Client: My target is a ribosomal protein L23/L25 N-terminal domain-containing protein from Dikarya, possibly just one domain of it: MKKIEENNTLVFIVDIKANKRQIKDAVKKLYDVDAVKVNTLIRPDGRKKAFVRLTPDVDALDIAATKLNIV

My starting binder is this nanobody: QVQLVETGGGLVQAGGSLRLSCAASGNTSSITQMGWYRQAPGKQRELVAAISSDGEIYYADSVQGRFTISRDNAKNAVYLQMNSLTPEDTAVYFCNALARVPGISFMEIEYWGQGTQVTVSS

The predicted pose of the binder on its target:
């Protein structure tokens, strides 16, 4: 939520076997945006959470609103 | 797009019980997991309980044995029965849902409700 606006970052839940390269490629394929950095963590319930920071020329809030419908 | 609406929060004395409800609407067929997070003042939001579409259940250690999550597939709703409440359970409780991204089997999007306040007095 705050990370979308403050850090230009989209948040996804991904398969635990997914690596950062696969996540960057999927985001590019689906939304035609480039990721600067992908950070991941493992949640207590065993799912992997991915933080996908976008390039400065793309607004993560806009992508979330128009392509993901989560704002 | 998925919308989540929480109900059931309120004020309760320590040792008491509350039942939270969360109803999902919109594209509910894509939902793979629903659950509850909570955020106490000055703390990070933490996962409390979750239930997957195939019935797999998770509880945080701090609520195990006191809280029960359940799901009504016909109503696209999830419930959190909270028993033996203590002041440490005081927080805003948020409903959460994960939904599949079409075309990519390994990615999901999170959706959040507006939150409902639970206050446990000593």
């Amino acid at each position: 939520m705050k990370k979308i606006e403050e850090n230009n970052t989209l948040v996804f839940i991904v398969d635990i076997k997914a690596n950062k390269r696969q996540i960057k490629d999927a985001v590019k394929k689906l939304y035609d945006v480039d990721a600067v950095k992908v950070n991941t963590l493992i949640r207590p319930d065993g799912r992997k959470k991915a933080f996908v920071r976008l390039t400065p020329d793309v607004d993560a809030l806009d992508i979330a609103a128009t392509k993901l419908n989560i704002v | 797009q998925v919308q989540l609406v929480e109900t059931g929060g309120g004020l309760v004395q320590a040792g008491g019980s509350l039942r939270l409800s969360c109803a999902a609407s919109g594209n509910t067929s894509s939902i793979t997991q629903m659950g509850w997070y909570r955020q106490a003042p000055g703390k990070q939001r933490e996962l409390v309980a979750a239930i997957s579409s195939d019935g797999e259940i998770y509880y945080a250690d701090s609520v195990q044995g006191r809280f029960t999550i359940s799901r009504d597939n016909a109503k696209n709703a999830v419930y959190l029965q909270m028993n033996s409440l203590t002041p440490e359970d005081t927080a805003v409780y948020f409903c959460n849902a994960l939904a599949r991204v079409p075309g990519i089997s390994f990615m999901e999007i999170e959706y959040w409700g507006q939150g409902t306040q639970v206050t446990v007095s000593s």

Where do they meet?

Consultant: All structures and binding outcomes here come from computer prediction, with nothing measured. Numbering is sequential along each chain, with no antibody scheme. The binder's CDR3 runs beside the target strand carrying F12, I13 and V14, and reaches the helix bearing Q22, A26 and L30. The site also includes the target's basic R43, R47 and K49, and its loop residues P44 and D45.

Client: What happens with Y to N at position 58 and E to W at position 110?

Consultant: The binder's Y58 rests on the target's P44 and D45, while E110 touches I13 and forms salt bridges with R43 and K49. This mutant scores far below the starting design and has no reliable placement. Losing an acid beside two basic residues is a plausible cause, though the edits aren't separated.

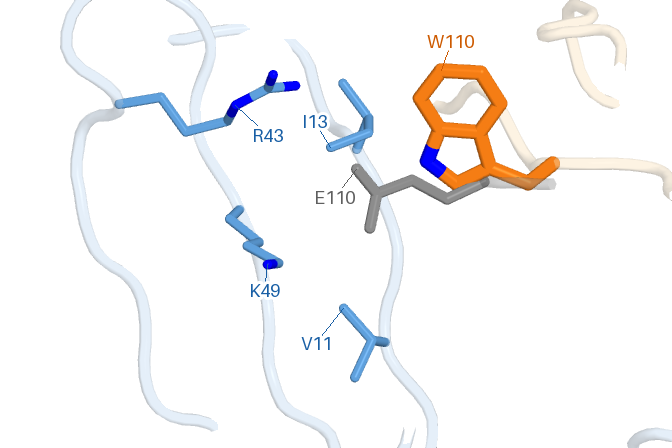
E to W at position 110 near the target's I13, R43 and K49, with the old side chain gray, the new one orange and target residues blue. The close-ups each come from a single predicted structure, whose polar contacts are dashed; the text goes by what most predictions agree on, which may be fewer bonds.

Client: And I to L at position 109 with E to V at position 110?

Consultant: I109 sits against the target's F12, L68 and I70, next to the salt bridges of E110. Predicted affinity decreases sharply, and the binding mode becomes uncertain. Leucine keeps the hydrophobic character while valine discards the charge, so I suspect position 110 more.

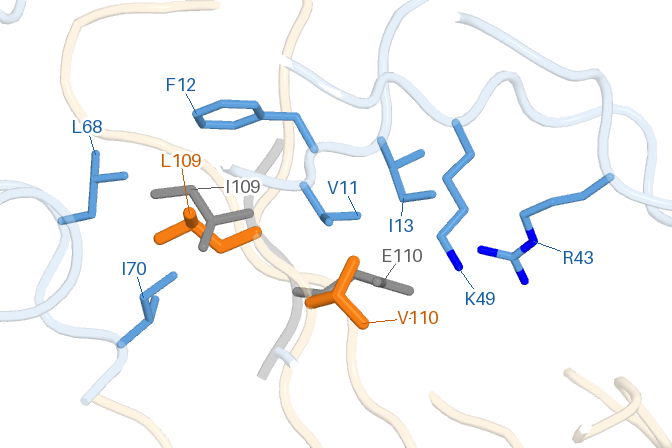
I to L at position 109 and E to V at position 110, with the target's F12, R43, K49, L68 and I70.

Client: How about F to I at position 106 alone?

Consultant: F106 contacts the target's A18, Q22, I23 and A26, and makes a backbone hydrogen bond with D15. The mutant scores below the starting design. With no dependable structure, I can only suggest that the ring helps seat this version of the loop.

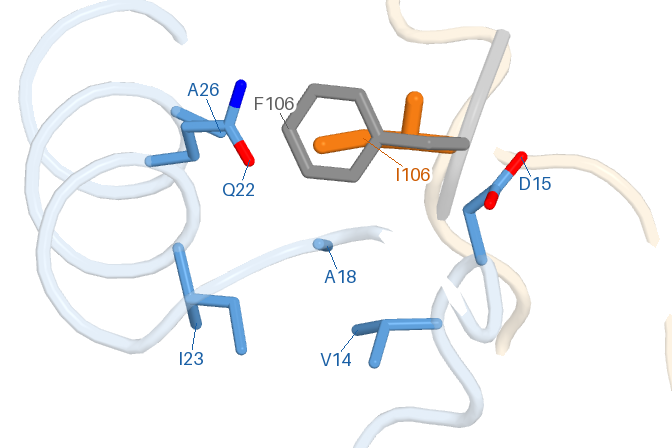
F to I at position 106, beside the target's D15, A18, Q22, I23 and A26.

Client: What does L to I at position 98 do?

Consultant: L98 lies against the target's I13 and R47. Predicted affinity is essentially unchanged. Isoleucine touches the same pair, so either shape seems to serve, but the edit isn't kept.

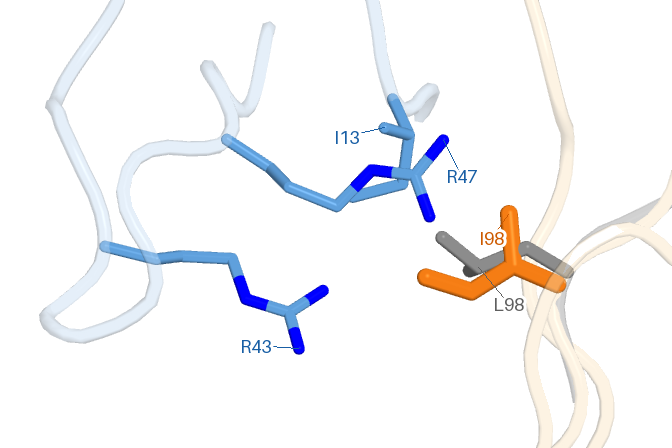
L to I at position 98, near the target's I13 and R47.

Client: And M to Y at position 107?

Consultant: M107 nestles against the target's F12 and V14. Tyrosine scores far below the starting design, with no trustworthy arrangement of the chains. A rigid ring with a hydroxyl may be too bulky or polar for this hydrophobic spot.

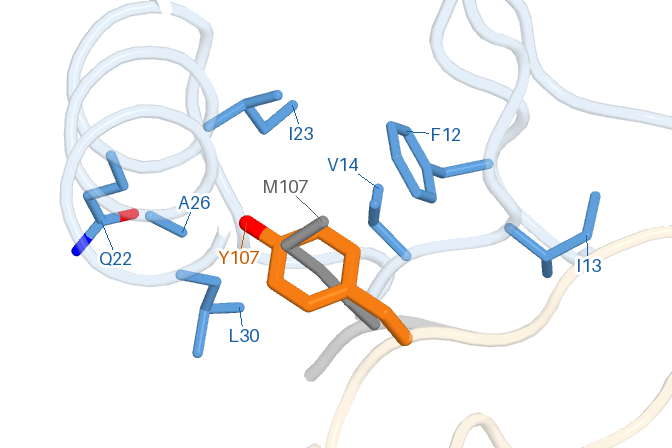
M to Y at position 107, among the target's F12, V14, A26 and L30.

Client: What about I to S at position 104?

Consultant: I104 leans on the target's helix at A26 and L30. Predicted affinity increases, and this mutant becomes the current lead. Serine only grazes L30, but the binder's M107 now reaches A26. A smaller side chain may let the loop settle closer to the helix.

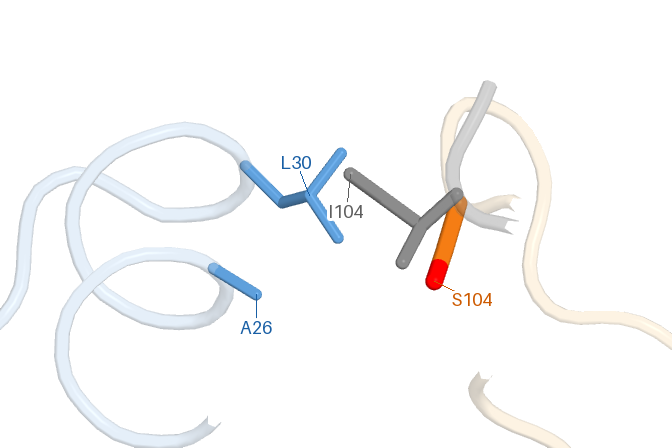
I to S at position 104, facing the target's A26 and L30.

Client: On that background, what about F to I at position 106 with E to W at position 110?

Consultant: These replace the ring against the target's helix and the acid paired with R43 and K49. The mutant scores far below the current lead, and its position on the target is unresolved. Both edits have appeared in weaker-scoring mutants, so either could contribute.

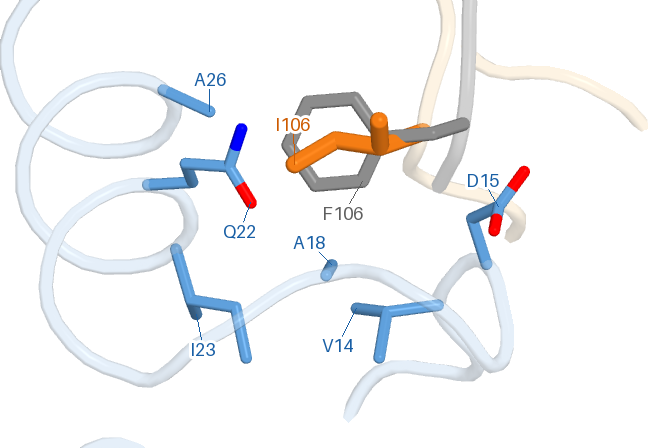
F to I at position 106, shown with the target's V14, D15, Q22 and A26.

Client: And S to A at position 104 with Y to W at position 111?

Consultant: S104 just brushes the target's L30, and Y111 rests on I70. The pair scores about level with the current lead and isn't adopted. Alanine brushes L30 too, tryptophan adds N69, and the binder's M107 loses A26. The changes may offset each other or simply matter little.

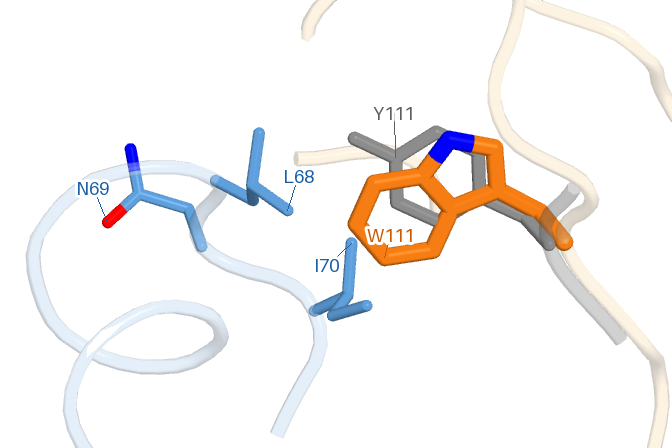
Y to W at position 111, by the target's L68, N69 and I70.

Client: How does Y to N at position 58 fare with F to L at position 106?

Consultant: Y58 covers the target's P44 and D45, and F106 spans A18, Q22, I23 and A26. Predicted affinity holds roughly steady, so the current lead stays. N58 loses touch with the target, while L106 keeps only Q22 and the D15 backbone bond. The binder's E110 also loses K49, but Y37 gains a hydrogen bond to D45 and M107 reaches V27, perhaps compensating. Tolerance of N58 here points toward position 110 as the trouble in the first mutant.

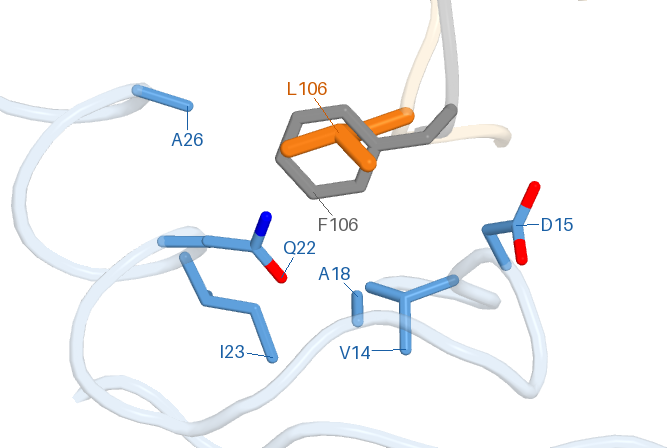
F to L at position 106, near the target's D15, A18, Q22 and A26.

Client: What about F to Y at position 106 with E to I at position 110?

Consultant: Again, the old residues supply the helix contacts and the salt bridges to the target's R43 and K49. Predicted affinity decreases steeply. Y106 keeps the backbone bond and touches D15, A18 and A26, while I110 retains I13 but cannot pair with either charge. The binder's Q33 switches its hydrogen bond from R47 to R43, and M107 loses V14 and A26. The missing acid is the likeliest cause, although tyrosine may share the blame.

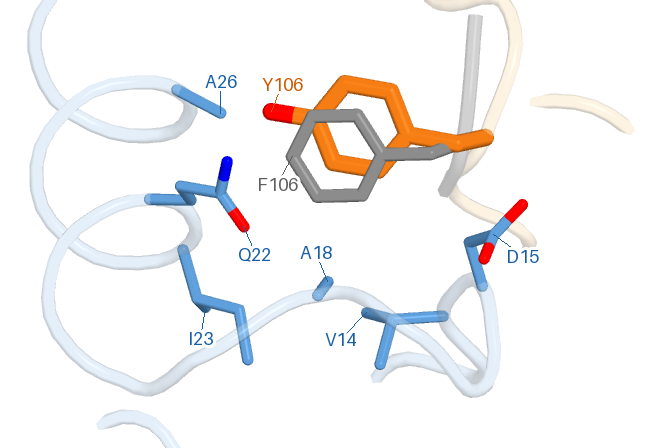
F to Y at position 106, with the target's D15, A18, Q22 and A26.

Client: And L to I at position 98 with M to L at position 107?

Consultant: L98 meets the target's I13 and R47, and M107 meets F12, V14 and A26. This mutant scores above the current lead and replaces it, with both edits carried forward. I98 keeps the same partners, and L107 holds F12 and A26. The binder's F106 picks up V14 but loses its D15 backbone bond, V101 reaches L68, and E108 adds contact with I13. Since I98 alone was neutral in the starting design, leucine at 107 may be what helps, by letting the loop repack.

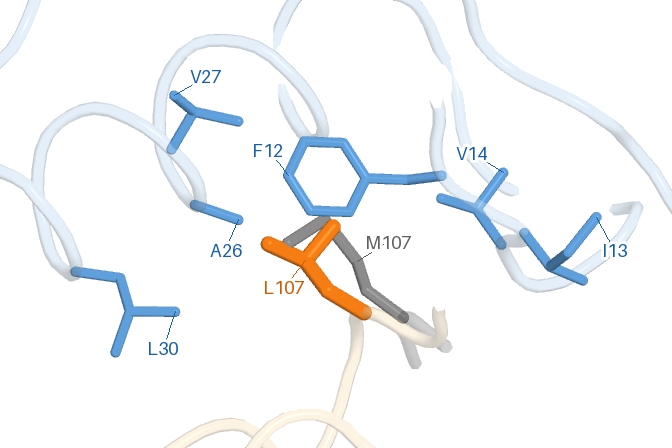
M to L at position 107, among the target's F12, V14 and A26.

Client: What follows from Y to E at position 58 and I to T at position 98?

Consultant: Y58 lies over the target's P44 and D45, and I98 against I13 and R47. Predicted affinity decreases relative to the current lead. E58 makes no lasting contact, and T98 only skims R47. The binder's Y37 gains D45 and S104 gains L30, but Q33 loses its hydrogen bond to D45 and E110 its bridge to K49. An acid near D45 and reduced hydrophobic cover for I13 could each be costly.

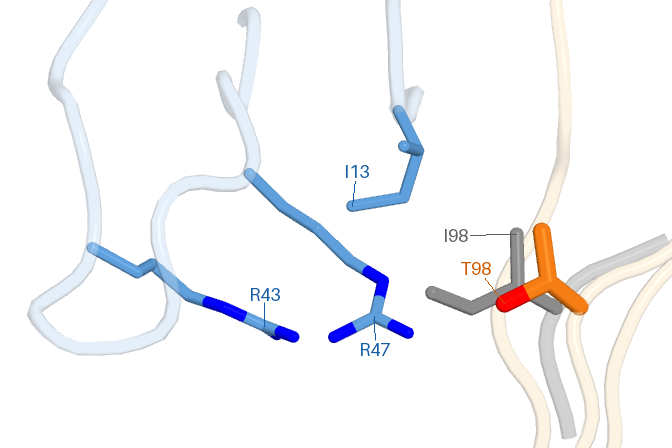
I to T at position 98, next to the target's I13, R43 and R47.

Client: How about P to V at position 102?

Consultant: P102 has only a glancing contact with the target's L30. The mutant scores on a par with the current lead and isn't retained. Valine is just as peripheral, which suggests proline's rigidity isn't needed here.

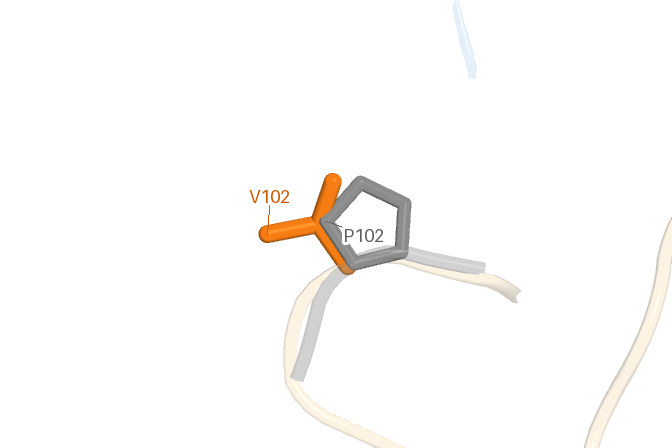
P to V at position 102, with no target residue near enough to draw.

Client: And E to D at position 108?

Consultant: E108 touches the target's I13, bonds to it backbone to backbone, and forms a salt bridge with R47. There is no appreciable change in predicted affinity, so glutamate stays. Aspartate preserves all these interactions, so the shorter acid apparently reaches well enough.

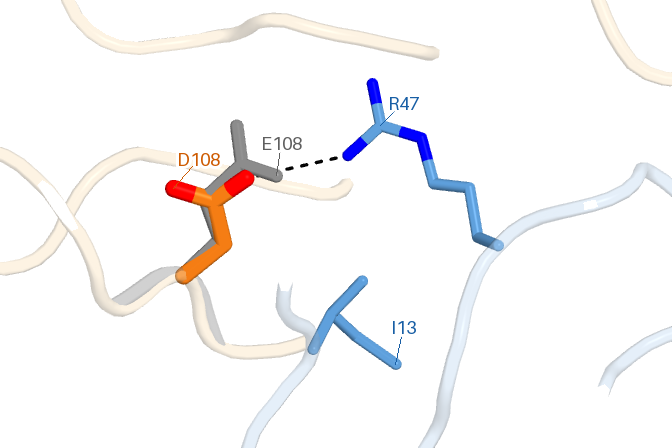
E to D at position 108, alongside the target's I13 and R47.

Client: What about Q to R at position 33 with R to S at position 100?

Consultant: Q33, in CDR1, hydrogen bonds to the target's D45 and R47, while R100 has no regular partner on the target. The result scores far below the current lead. R33 gains a salt bridge with D45 but presses its positive charge against R47. That repulsion probably outweighs the gain, though S100, also out of contact, could affect the loop's shape.

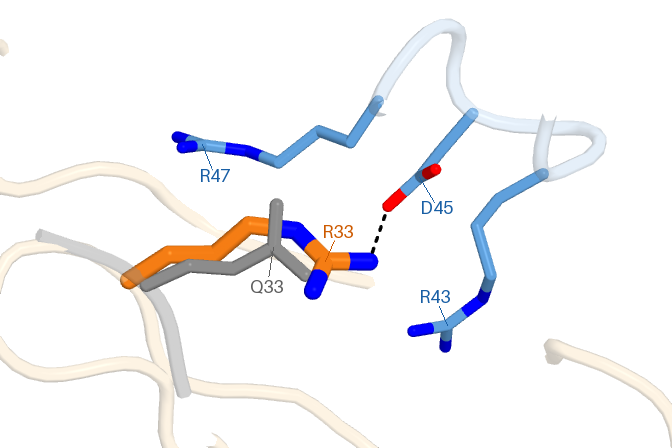
Q to R at position 33, near the target's R43, D45 and R47.

Client: And E to R at position 56 with F to I at position 106?

Consultant: E56, in CDR2, makes no consistent target contact, and F106 now touches the target's V14, A18, Q22, I23 and A26. Predicted affinity increases, making this the current lead. I106 restores the D15 backbone bond and contacts D15, A18, Q22, I23 and A26, while the binder's V101 lets go of F12 and L68. Isoleucine scored lower in the starting design, so its value may depend on the remodelled loop or on R56. That arginine stays out of contact, leaving any contribution from it unexplained.

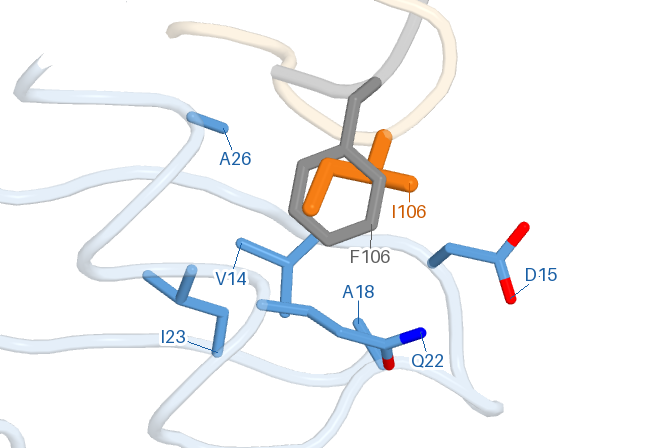
F to I at position 106, against the target's D15, A18, Q22, I23 and A26.

Client: Which design comes out best overall?

Consultant: That one, which scores far above the start and has a confidently predicted interface. It carries R56, I98, S104, I106 and L107: QVQLVETGGGLVQAGGSLRLSCAASGNTSSITQMGWYRQAPGKQRELVAAISSDGRIYYADSVQGRFTISRDNAKNAVYLQMNSLTPEDTAVYFCNAIARVPGSSILEIEYWGQGTQVTVSS

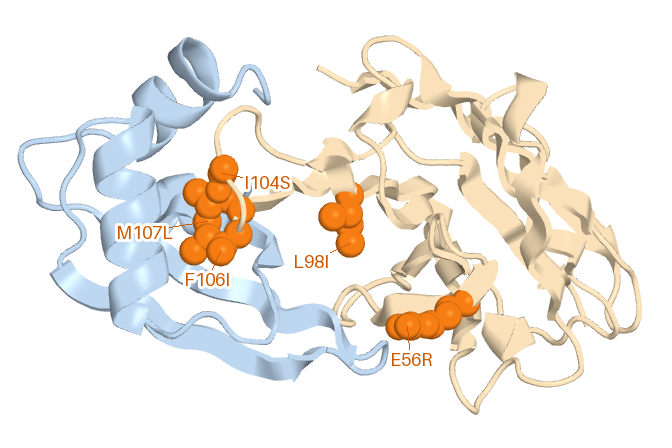
The final complex, with the target pale blue, the binder pale orange and side chains that differ from the start as orange spheres.

Client: So what does this target want from a binder?

Consultant: The predictions favor a CDR3 that bonds to the target's backbone at I13 and D15 and offers acids to its basic patch. That means glutamate or aspartate at binder position 108 for R47, and glutamate at 110 for R43 and K49. Every mutant lacking E110 scores far lower, though each carries another edit too.

They also favor aliphatic side chains: leucine or isoleucine at 98 over the target's I13, leucine at 107 against F12 and A26, and a small residue at 104. Position 106 needs a hydrophobic group against the helix, with the best choice depending on the rest of the binder. The binder's I109 and Y111 cover I70, while Q33, Y37, L47 and Y58 hold the stretch from R43 to R47.

Avoid tyrosine at 107 and, on the evidence of paired edits, hydrophobic replacements at 110, a positive charge at 33, and an acid at 58 combined with threonine at 98.